# Fitting a minibinder to a helix-turn-helix regulator

The site on this target, a helix-turn-helix transcriptional regulator from Actinomycetes, posed a problem of mixed chemistry. Small nonpolar patches lay among serines, threonines and exposed arginines, so a binder had to cover hydrocarbon right beside groups that are costly to strip of water. All structures and binding effects described here were computed estimates, and none was tested by experiment.

Target sequence: MHTDLPDFLMPNEEQANMAAESFRMLADVTRVKLLWALLQGESSVTCLAELVGASPTAVSQHLAKLRLARLVKTRREGTFVFYSAADVHVRRLLDEALYHADHADQDLPDHPDPTETHAPGPRPAARP

Starting 80-residue minibinder: SSPKEEEERKIIEELIEILEELKKEAEELGIEDEDLEIIFLEAAQSIQMYRKGGGNLEEIIDFLRYLISEAEKEIEKNQQ

Computed backbone of the complex, before any changes:
Amino acid sequence: MHTDLPDFLMPNEEQANMAAESFRMLADVTRVKLLWALLQGESSVTCLAELVGASPTAVSQHLAKLRLARLVKTRREGTFVFYSAADVHVRRLLDEALYHADHADQDLPDHPDPTETHAPGPRPAARP
Amino acid sequence: SSPKEEEERKIIEELIEILEELKKEAEELGIEDEDLEIIFLEAAQSIQMYRKGGGNLEEIIDFLRYLISEAEKEIEKNQQ
Repeated sequence: MHTDLPDFLMPNEEQANMAAESFRMLADVTRVKLLWALLQGESSVTCLAELVGASPTAVSQHLAKLRLARLVKTRREGTFVFYSAADVHVRRLLDEALYHADHADQDLPDHPDPTETHAPGPRPAARP
Repeated sequence: SSPKEEEERKIIEELIEILEELKKEAEELGIEDEDLEIIFLEAAQSIQMYRKGGGNLEEIIDFLRYLISEAEKEIEKNQQ
């Protein structure tokens, strides 16, 4: 029985570097919260600062780092910049990171990923 | 202000000059790159906060250095 690796293709350097930047960005609680908020909709520095309880300076710097890591995209309206999540893969990345944190902390069953995060199932938990 | 703050402010002013030179270079090269435009806008916003006395100077230095590095990469990509 061999334990050697099979033949496989390595990701190219650019792809690997971008993936590594994505994980580096998730290594900050404020950036995780900002990215999660931007998955819900487009927003601005001012609105996001109020939402996460951080200074606009800190939020602006975090958003630029997220944009340059390709986790958020921008829309310019005059001198204003609006941010949103870059694509559906960003949602999957963040969902899995948060889901993993729950399982790594506790002995919980695996969460079925795609249909449960989007399914219209029961909504009574959304009511306070 | 402290000697550390005086040094940080001097560094920030030097970074501002570098950003202005990069913006002029991009304009002279005729580069029309949305990422580069956003980089310069993000820099301008950080500089405005700095001039109003807002923000942590170390964070501003780190951010402007980061943006300079990214602007240089974008300019280089547009020349390939």

On the binder's second helix, Asp35, Glu37 and Glu42 paired with target Arg70, Arg76 and Arg67, respectively, while Ile38, Leu41 and Met49 supplied nonpolar contacts. On its third helix, Phe63, Tyr66 and Glu70 lay along the target helix carrying Gln61, Ala64 and Leu68. Every mutation was made in the binder, on the best design so far.

## p.Met49Phe and p.Ile60Ser

Modeling placed the mutant carrying p.Met49Phe and p.Ile60Ser above the starting design. Met49 had touched target Pro56, and the phenyl ring reached target Val45 as well. Ser60, on the third helix, grazed target Thr57, whereas isoleucine had made no lasting contact. Broader nonpolar coverage seemed the likelier cause, though neither mutation was tested alone. Both were carried forward.

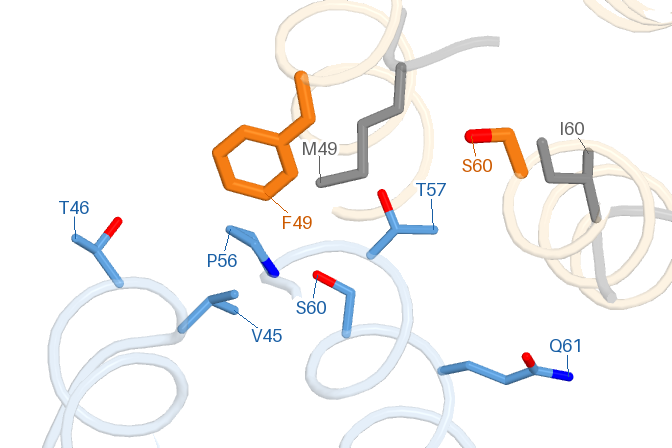
The p.Met49Phe and p.Ile60Ser sites, with old side chains in gray, new ones in orange, and target residues including Val45, Pro56 and Thr57 in blue. Dashes in these pictures mark polar contacts in a single prediction; the text counts only contacts that most of the models share.

## p.Glu42Ser and p.Phe63His

With p.Glu42Ser and p.Phe63His, predicted affinity fell sharply. Glu42 had rested on target Ala64, formed a salt bridge with Arg67 and hydrogen-bonded to Tyr83, while binder Phe63 had covered target Ser60, Gln61 and Ala64. The mutant could not be placed reliably. A short, neutral serine and a more polar ring could each have been responsible.

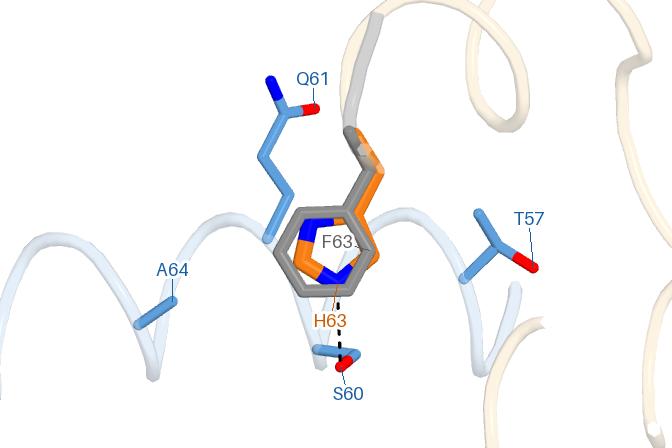
The p.Phe63His site beside target Ser60, Gln61 and Ala64.

## p.Glu42Phe and p.Phe49Trp

Set against p.Glu42Phe with p.Phe49Trp, the best design so far held a large predicted advantage. Phe42 lay against target Ala64, Arg67 and Leu68 but could not reproduce the carboxylate's polar bonds. Trp49 met target Thr57 instead of Val45 and Pro56. The binder shifted, and its Glu37 lost target Arg76, suggesting that added aromatic surface was a poor exchange for the original fit.

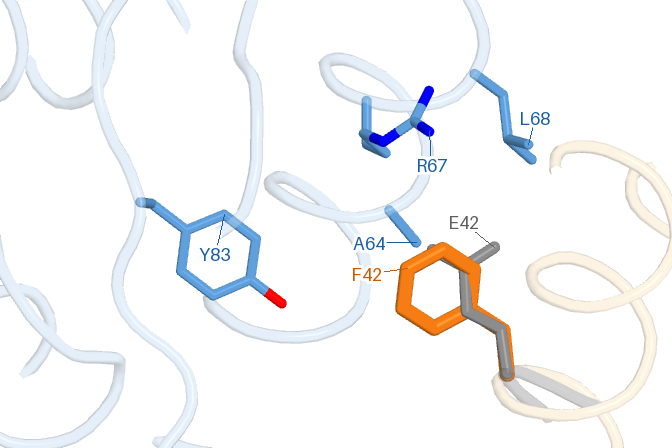
The p.Glu42Phe site near target Ala64, Arg67, Leu68 and Tyr83, with the old binder overlaid on the new pose.

## p.Glu42Tyr and p.Glu59Arg

Introducing p.Glu42Tyr and p.Glu59Arg brought a steep decline in computed binding. The mutations removed the carboxylate facing target Arg67 and another, on the third helix, that had hydrogen-bonded to target Ser55. No trustworthy arrangement emerged. Losing two acids and adding a base plausibly suited this arginine-rich surface badly.

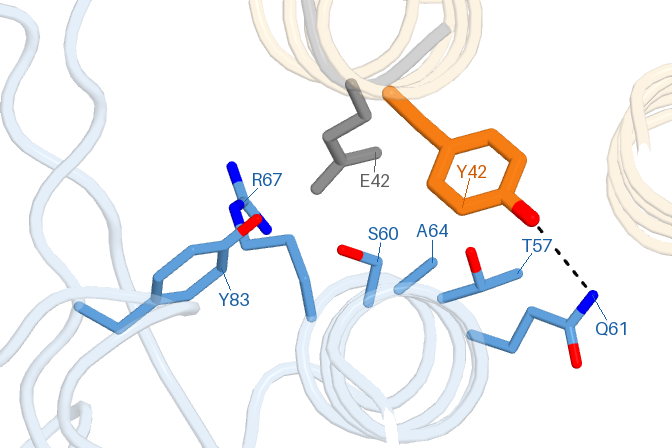
The p.Glu42Tyr site with target residues including Ala64, Arg67 and Tyr83.

## p.Phe63Arg

The prediction put p.Phe63Arg far below the best design so far. Where phenylalanine had covered target Ser60, Gln61 and Ala64, arginine lay against Val45, Pro56 and Thr57, making a backbone hydrogen bond with the last. The binder moved, separating its Ile38 from target Val81 and its Glu42 from target Ala64. The ring's old seat apparently did not accommodate a long, charged side chain.

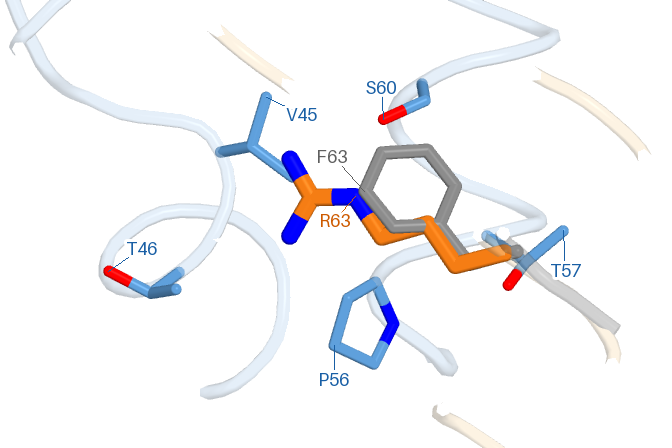
The p.Phe63Arg site near target Val45, Pro56 and Thr57, with the old binder overlaid on the new pose.

## p.Glu42Ile

The modeled affinity of the p.Glu42Ile mutant dropped greatly, and its position on the target was uncertain. This mutation isolated Glu42. Isoleucine could offer hydrocarbon to target Ala64, but neither a charge for Arg67 nor a hydrogen-bond acceptor for Tyr83, which pointed to those polar bonds as the glutamate's main contribution.

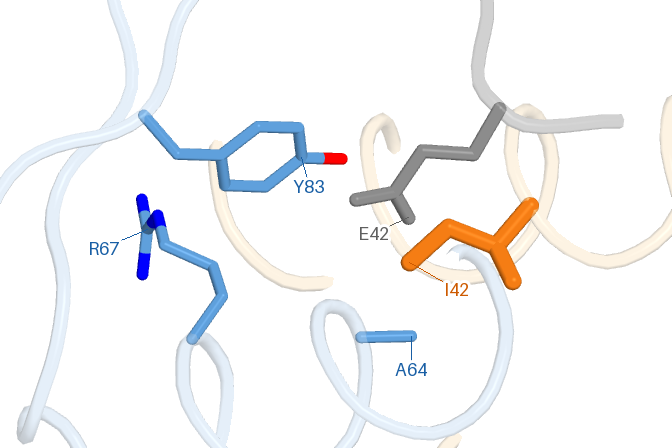
The p.Glu42Ile site beside target Ala64, Arg67 and Tyr83.

## p.Ile38Lys and p.Glu59Tyr

Comparing p.Ile38Lys plus p.Glu59Tyr with the best design so far, the prediction strongly favored the latter. Ile38 had nestled against target Arg67, Thr74 and Val81, where lysine would bring positive charge close to an arginine. Tyr59 might also have forfeited the hydrogen bond to target Ser55. Without a dependable model of the complex, both explanations remained conjecture.

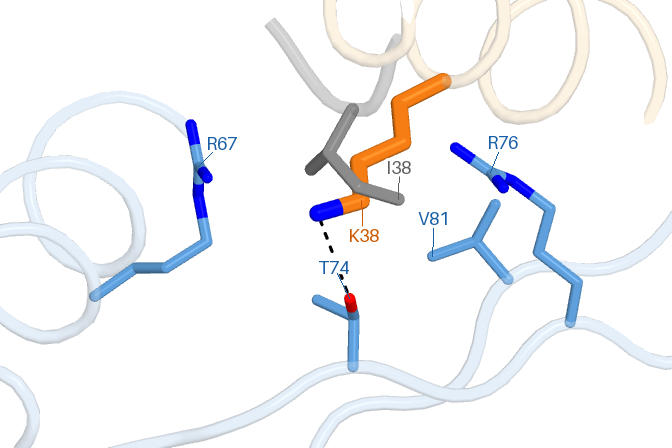
The p.Ile38Lys site among target Arg67, Thr74, Arg76 and Val81.

## p.Phe63Lys

The p.Phe63Lys mutation led to a decline in predicted binding. Lysine left the ring's contacts with target Gln61 and Ala64, touching Pro56 and hydrogen-bonding with Ser60 and, through backbone, Thr57. The binder slid much as it had with arginine. The penalty was smaller, but again suggested that new hydrogen bonds did not repay the lost nonpolar fit.

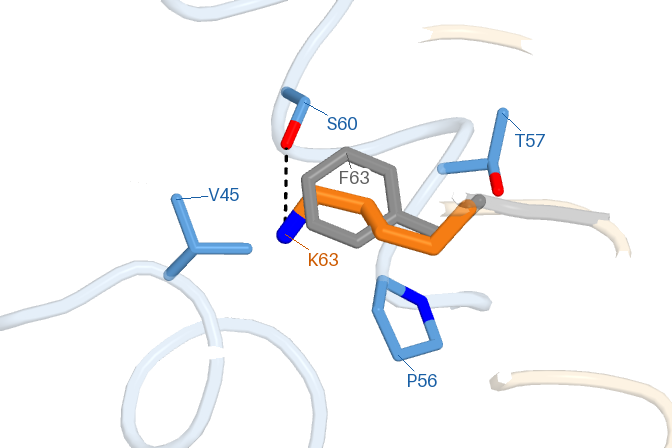
The p.Phe63Lys site near target Pro56, Thr57 and Ser60, with the old binder overlaid on the new pose.

## p.Glu70Ala

Modeling ranked p.Glu70Ala far beneath the best design so far. Glu70 had leaned on target Leu68, presumably through its methylene groups, and the alanine mutant had no well-defined placement. Reduced reach or reduced negative charge could have mattered, but that contact hardly explained so large an effect.

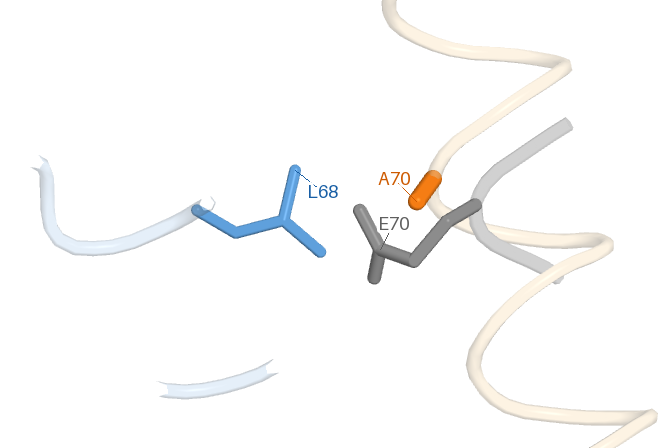
The p.Glu70Ala site beside target Leu68.

## p.Leu41Arg and p.Glu70Ala

Expected affinity decreased with p.Leu41Arg and p.Glu70Ala. Leu41 had fitted against target Arg76, Thr79 and Val81, whereas the new arginine sat near target Arg67 and Arg76, where repulsion was likely. Ala70 made no lasting contact, and the displaced binder lost its salt bridge from Glu37 to target Arg76. The contacts did not reveal why the pair cost less than p.Glu70Ala alone.

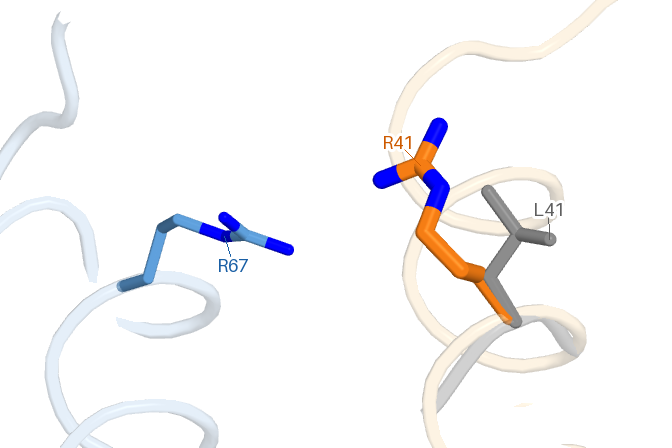
The p.Leu41Arg site near target Arg67, with the old binder overlaid on the new pose.

## p.Gly54Leu

Between p.Gly54Leu and the best design so far, the predicted advantage went to the mutant. Gly54, in the loop joining the second and third helices, had no persistent contact, and leucine only brushed target Thr57. So light a touch explained little, and an effect on the loop's shape was possible. The mutation was kept.

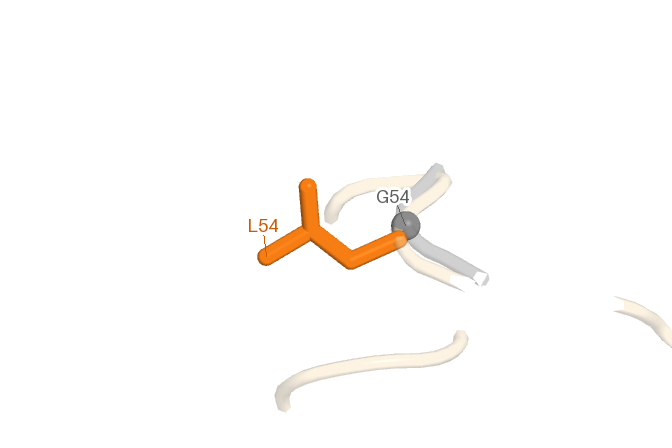
The p.Gly54Leu site, with no target residue close enough to be drawn.

## p.Phe49Lys and p.Glu59Leu

Making p.Phe49Lys and p.Glu59Leu together caused a large loss in computed binding. A charge replaced the ring on target Val45 and Pro56, while hydrocarbon replaced the glutamate that had bonded to target Ser55 and rested on Thr57. Each arguably mismatched its surroundings, though the mutant's placement was too uncertain to show new contacts.

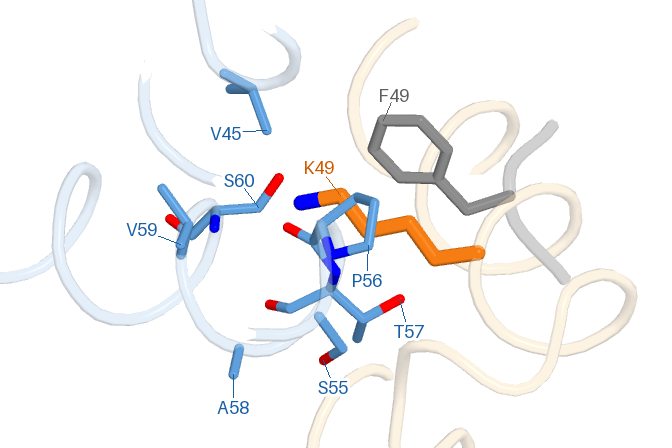
The p.Phe49Lys site near target Val45, Pro56 and Thr57, with the mutant overlaid on the earlier design's pose.

## p.Glu8Gln and p.Phe63Leu

The calculation placed p.Glu8Gln with p.Phe63Leu above the best design so far. Position 8, on the first helix, had no lasting target contact in either form. Leu63 retained target Ser60 and Gln61 and exchanged Ala64 for Thr57. Binder Tyr66 picked up target Ala64, and binder Phe49 gained target Thr46. A smaller nonpolar residue may have let its neighbors settle closer, although a contribution from Gln8 could not be excluded. Both were retained.

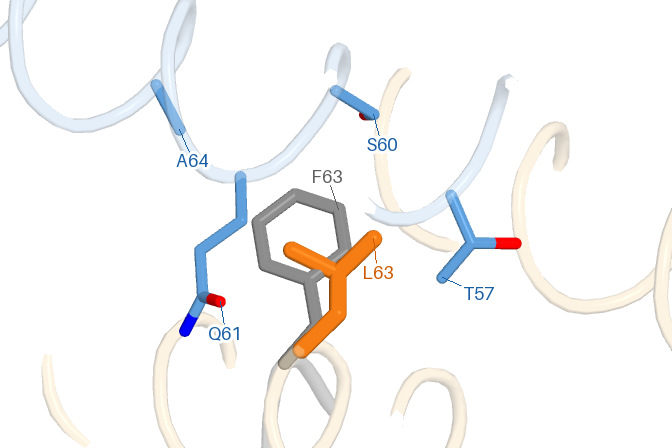
The p.Phe63Leu site beside target Thr57, Ser60, Gln61 and Ala64.

## p.Ile39Thr

Predicted affinity rose with p.Ile39Thr. On the second helix, isoleucine had only skimmed target Arg67, whereas threonine hydrogen-bonded to it. Binder Asp35 also gained a salt bridge and a backbone hydrogen bond with that arginine. The smaller, hydroxyl-bearing residue seemed to complete a polar network around it, and the mutation was carried forward.

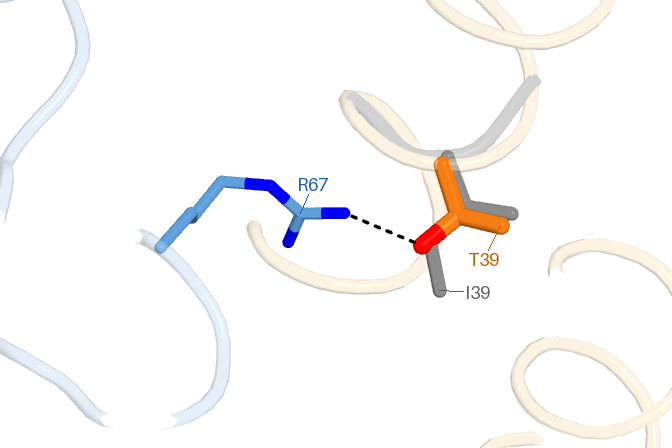
The p.Ile39Thr site beside target Arg67.

## p.Asp35Ser and p.Glu42Ile

Against p.Asp35Ser with p.Glu42Ile, the best design so far led by a wide computed margin. Ser35 still hydrogen-bonded to target Arg67, but the salt bridges to Arg67 and Arg70 were gone. Ile42 made only glancing contacts in place of the glutamate's bonds, and binder Thr39 lost its hydrogen bond too. Neutral groups apparently could not sustain the network.

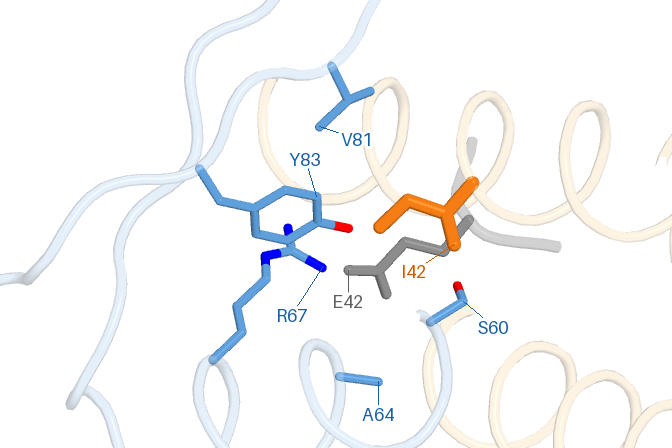
The p.Glu42Ile site among target Ser60, Ala64, Arg67, Val81 and Tyr83.

## p.Glu21Arg

Introducing p.Glu21Arg left predicted binding about the same. Neither side chain at this first-helix position engaged the target consistently, so charge seemed to matter less away from the interface. The mutation was not adopted.

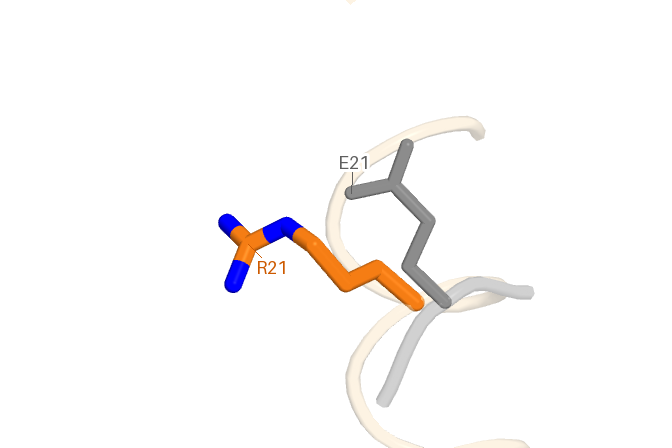
The p.Glu21Arg site, with no target residue near enough to be shown.

## p.Glu59Ser and p.Leu63Ile

Modeling put p.Glu59Ser with p.Leu63Ile far below the best design so far. Ser59 lost the glutamate's contacts with target Ser55 and Thr57. Ile63 kept target Ser60 but gave up Thr57 and Gln61. Serine was probably too short, and isoleucine may have branched too near the backbone, but their effects were not separated.

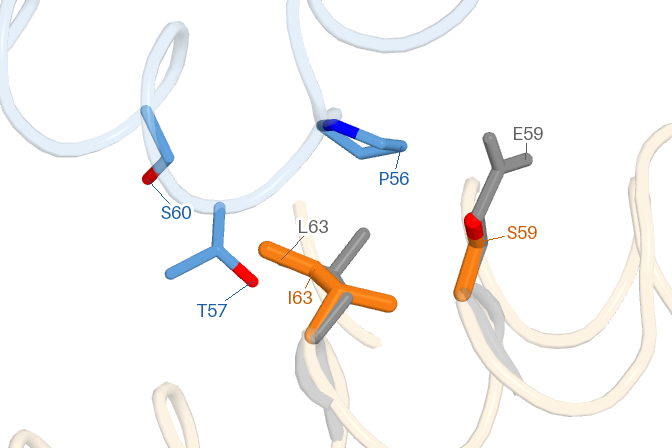
The p.Leu63Ile and p.Glu59Ser sites near target Pro56, Thr57 and Ser60, with the old binder overlaid on the new pose.

## The final design and what the target favored

The best design overall was the one reached with p.Ile39Thr, which also carried p.Glu8Gln, p.Met49Phe, p.Gly54Leu, p.Ile60Ser and p.Phe63Leu. It was predicted to bind far better than the start, through a confidently modeled interface.

Final sequence: SSPKEEEQRKIIEELIEILEELKKEAEELGIEDEDLEITFLEAAQSIQFYRKGLGNLEESIDLLRYLISEAEKEIEKNQQ

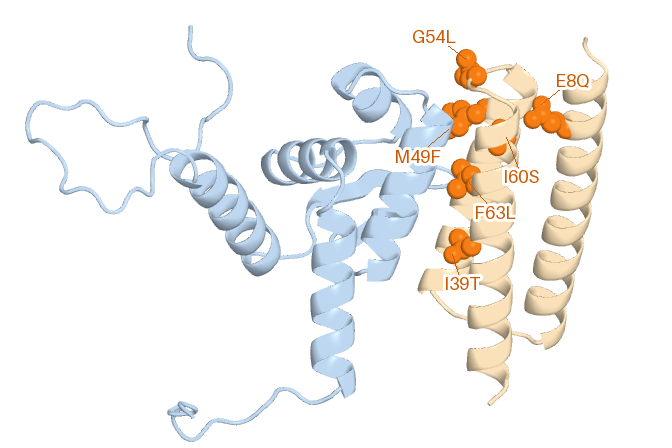
The whole final complex, with the target in pale blue, the binder in pale orange, and side chains that differ from the start as orange spheres.

The predictions favored acids and a small hydrogen-bonding group facing the target's arginines. Binder Asp35, Thr39 and Glu42 converged on target Arg67, with Asp35 also reaching target Arg70 and binder Glu37 pairing with target Arg76. The case for Glu42 was strongest, since every mutant lacking it fared far worse.

Beside this network, the favored design held nonpolar side chains: Ile38 and Leu41 over target Val81, Phe49 over target Val45 and Pro56, and Leu63 against target Thr57, Ser60 and Gln61. Binder Tyr66 and Glu70 covered target Leu68, and binder Glu59 reached target Ser55. The preferences at binder positions 35, 38, 41, 49 and 59 rested on paired mutations, and positions 37 and 66 were never varied.

The predictions argued against removing the acid at binder position 42, trimming 70 to alanine, or placing positive charge at 63 and, less certainly, at 38, 41 or 49.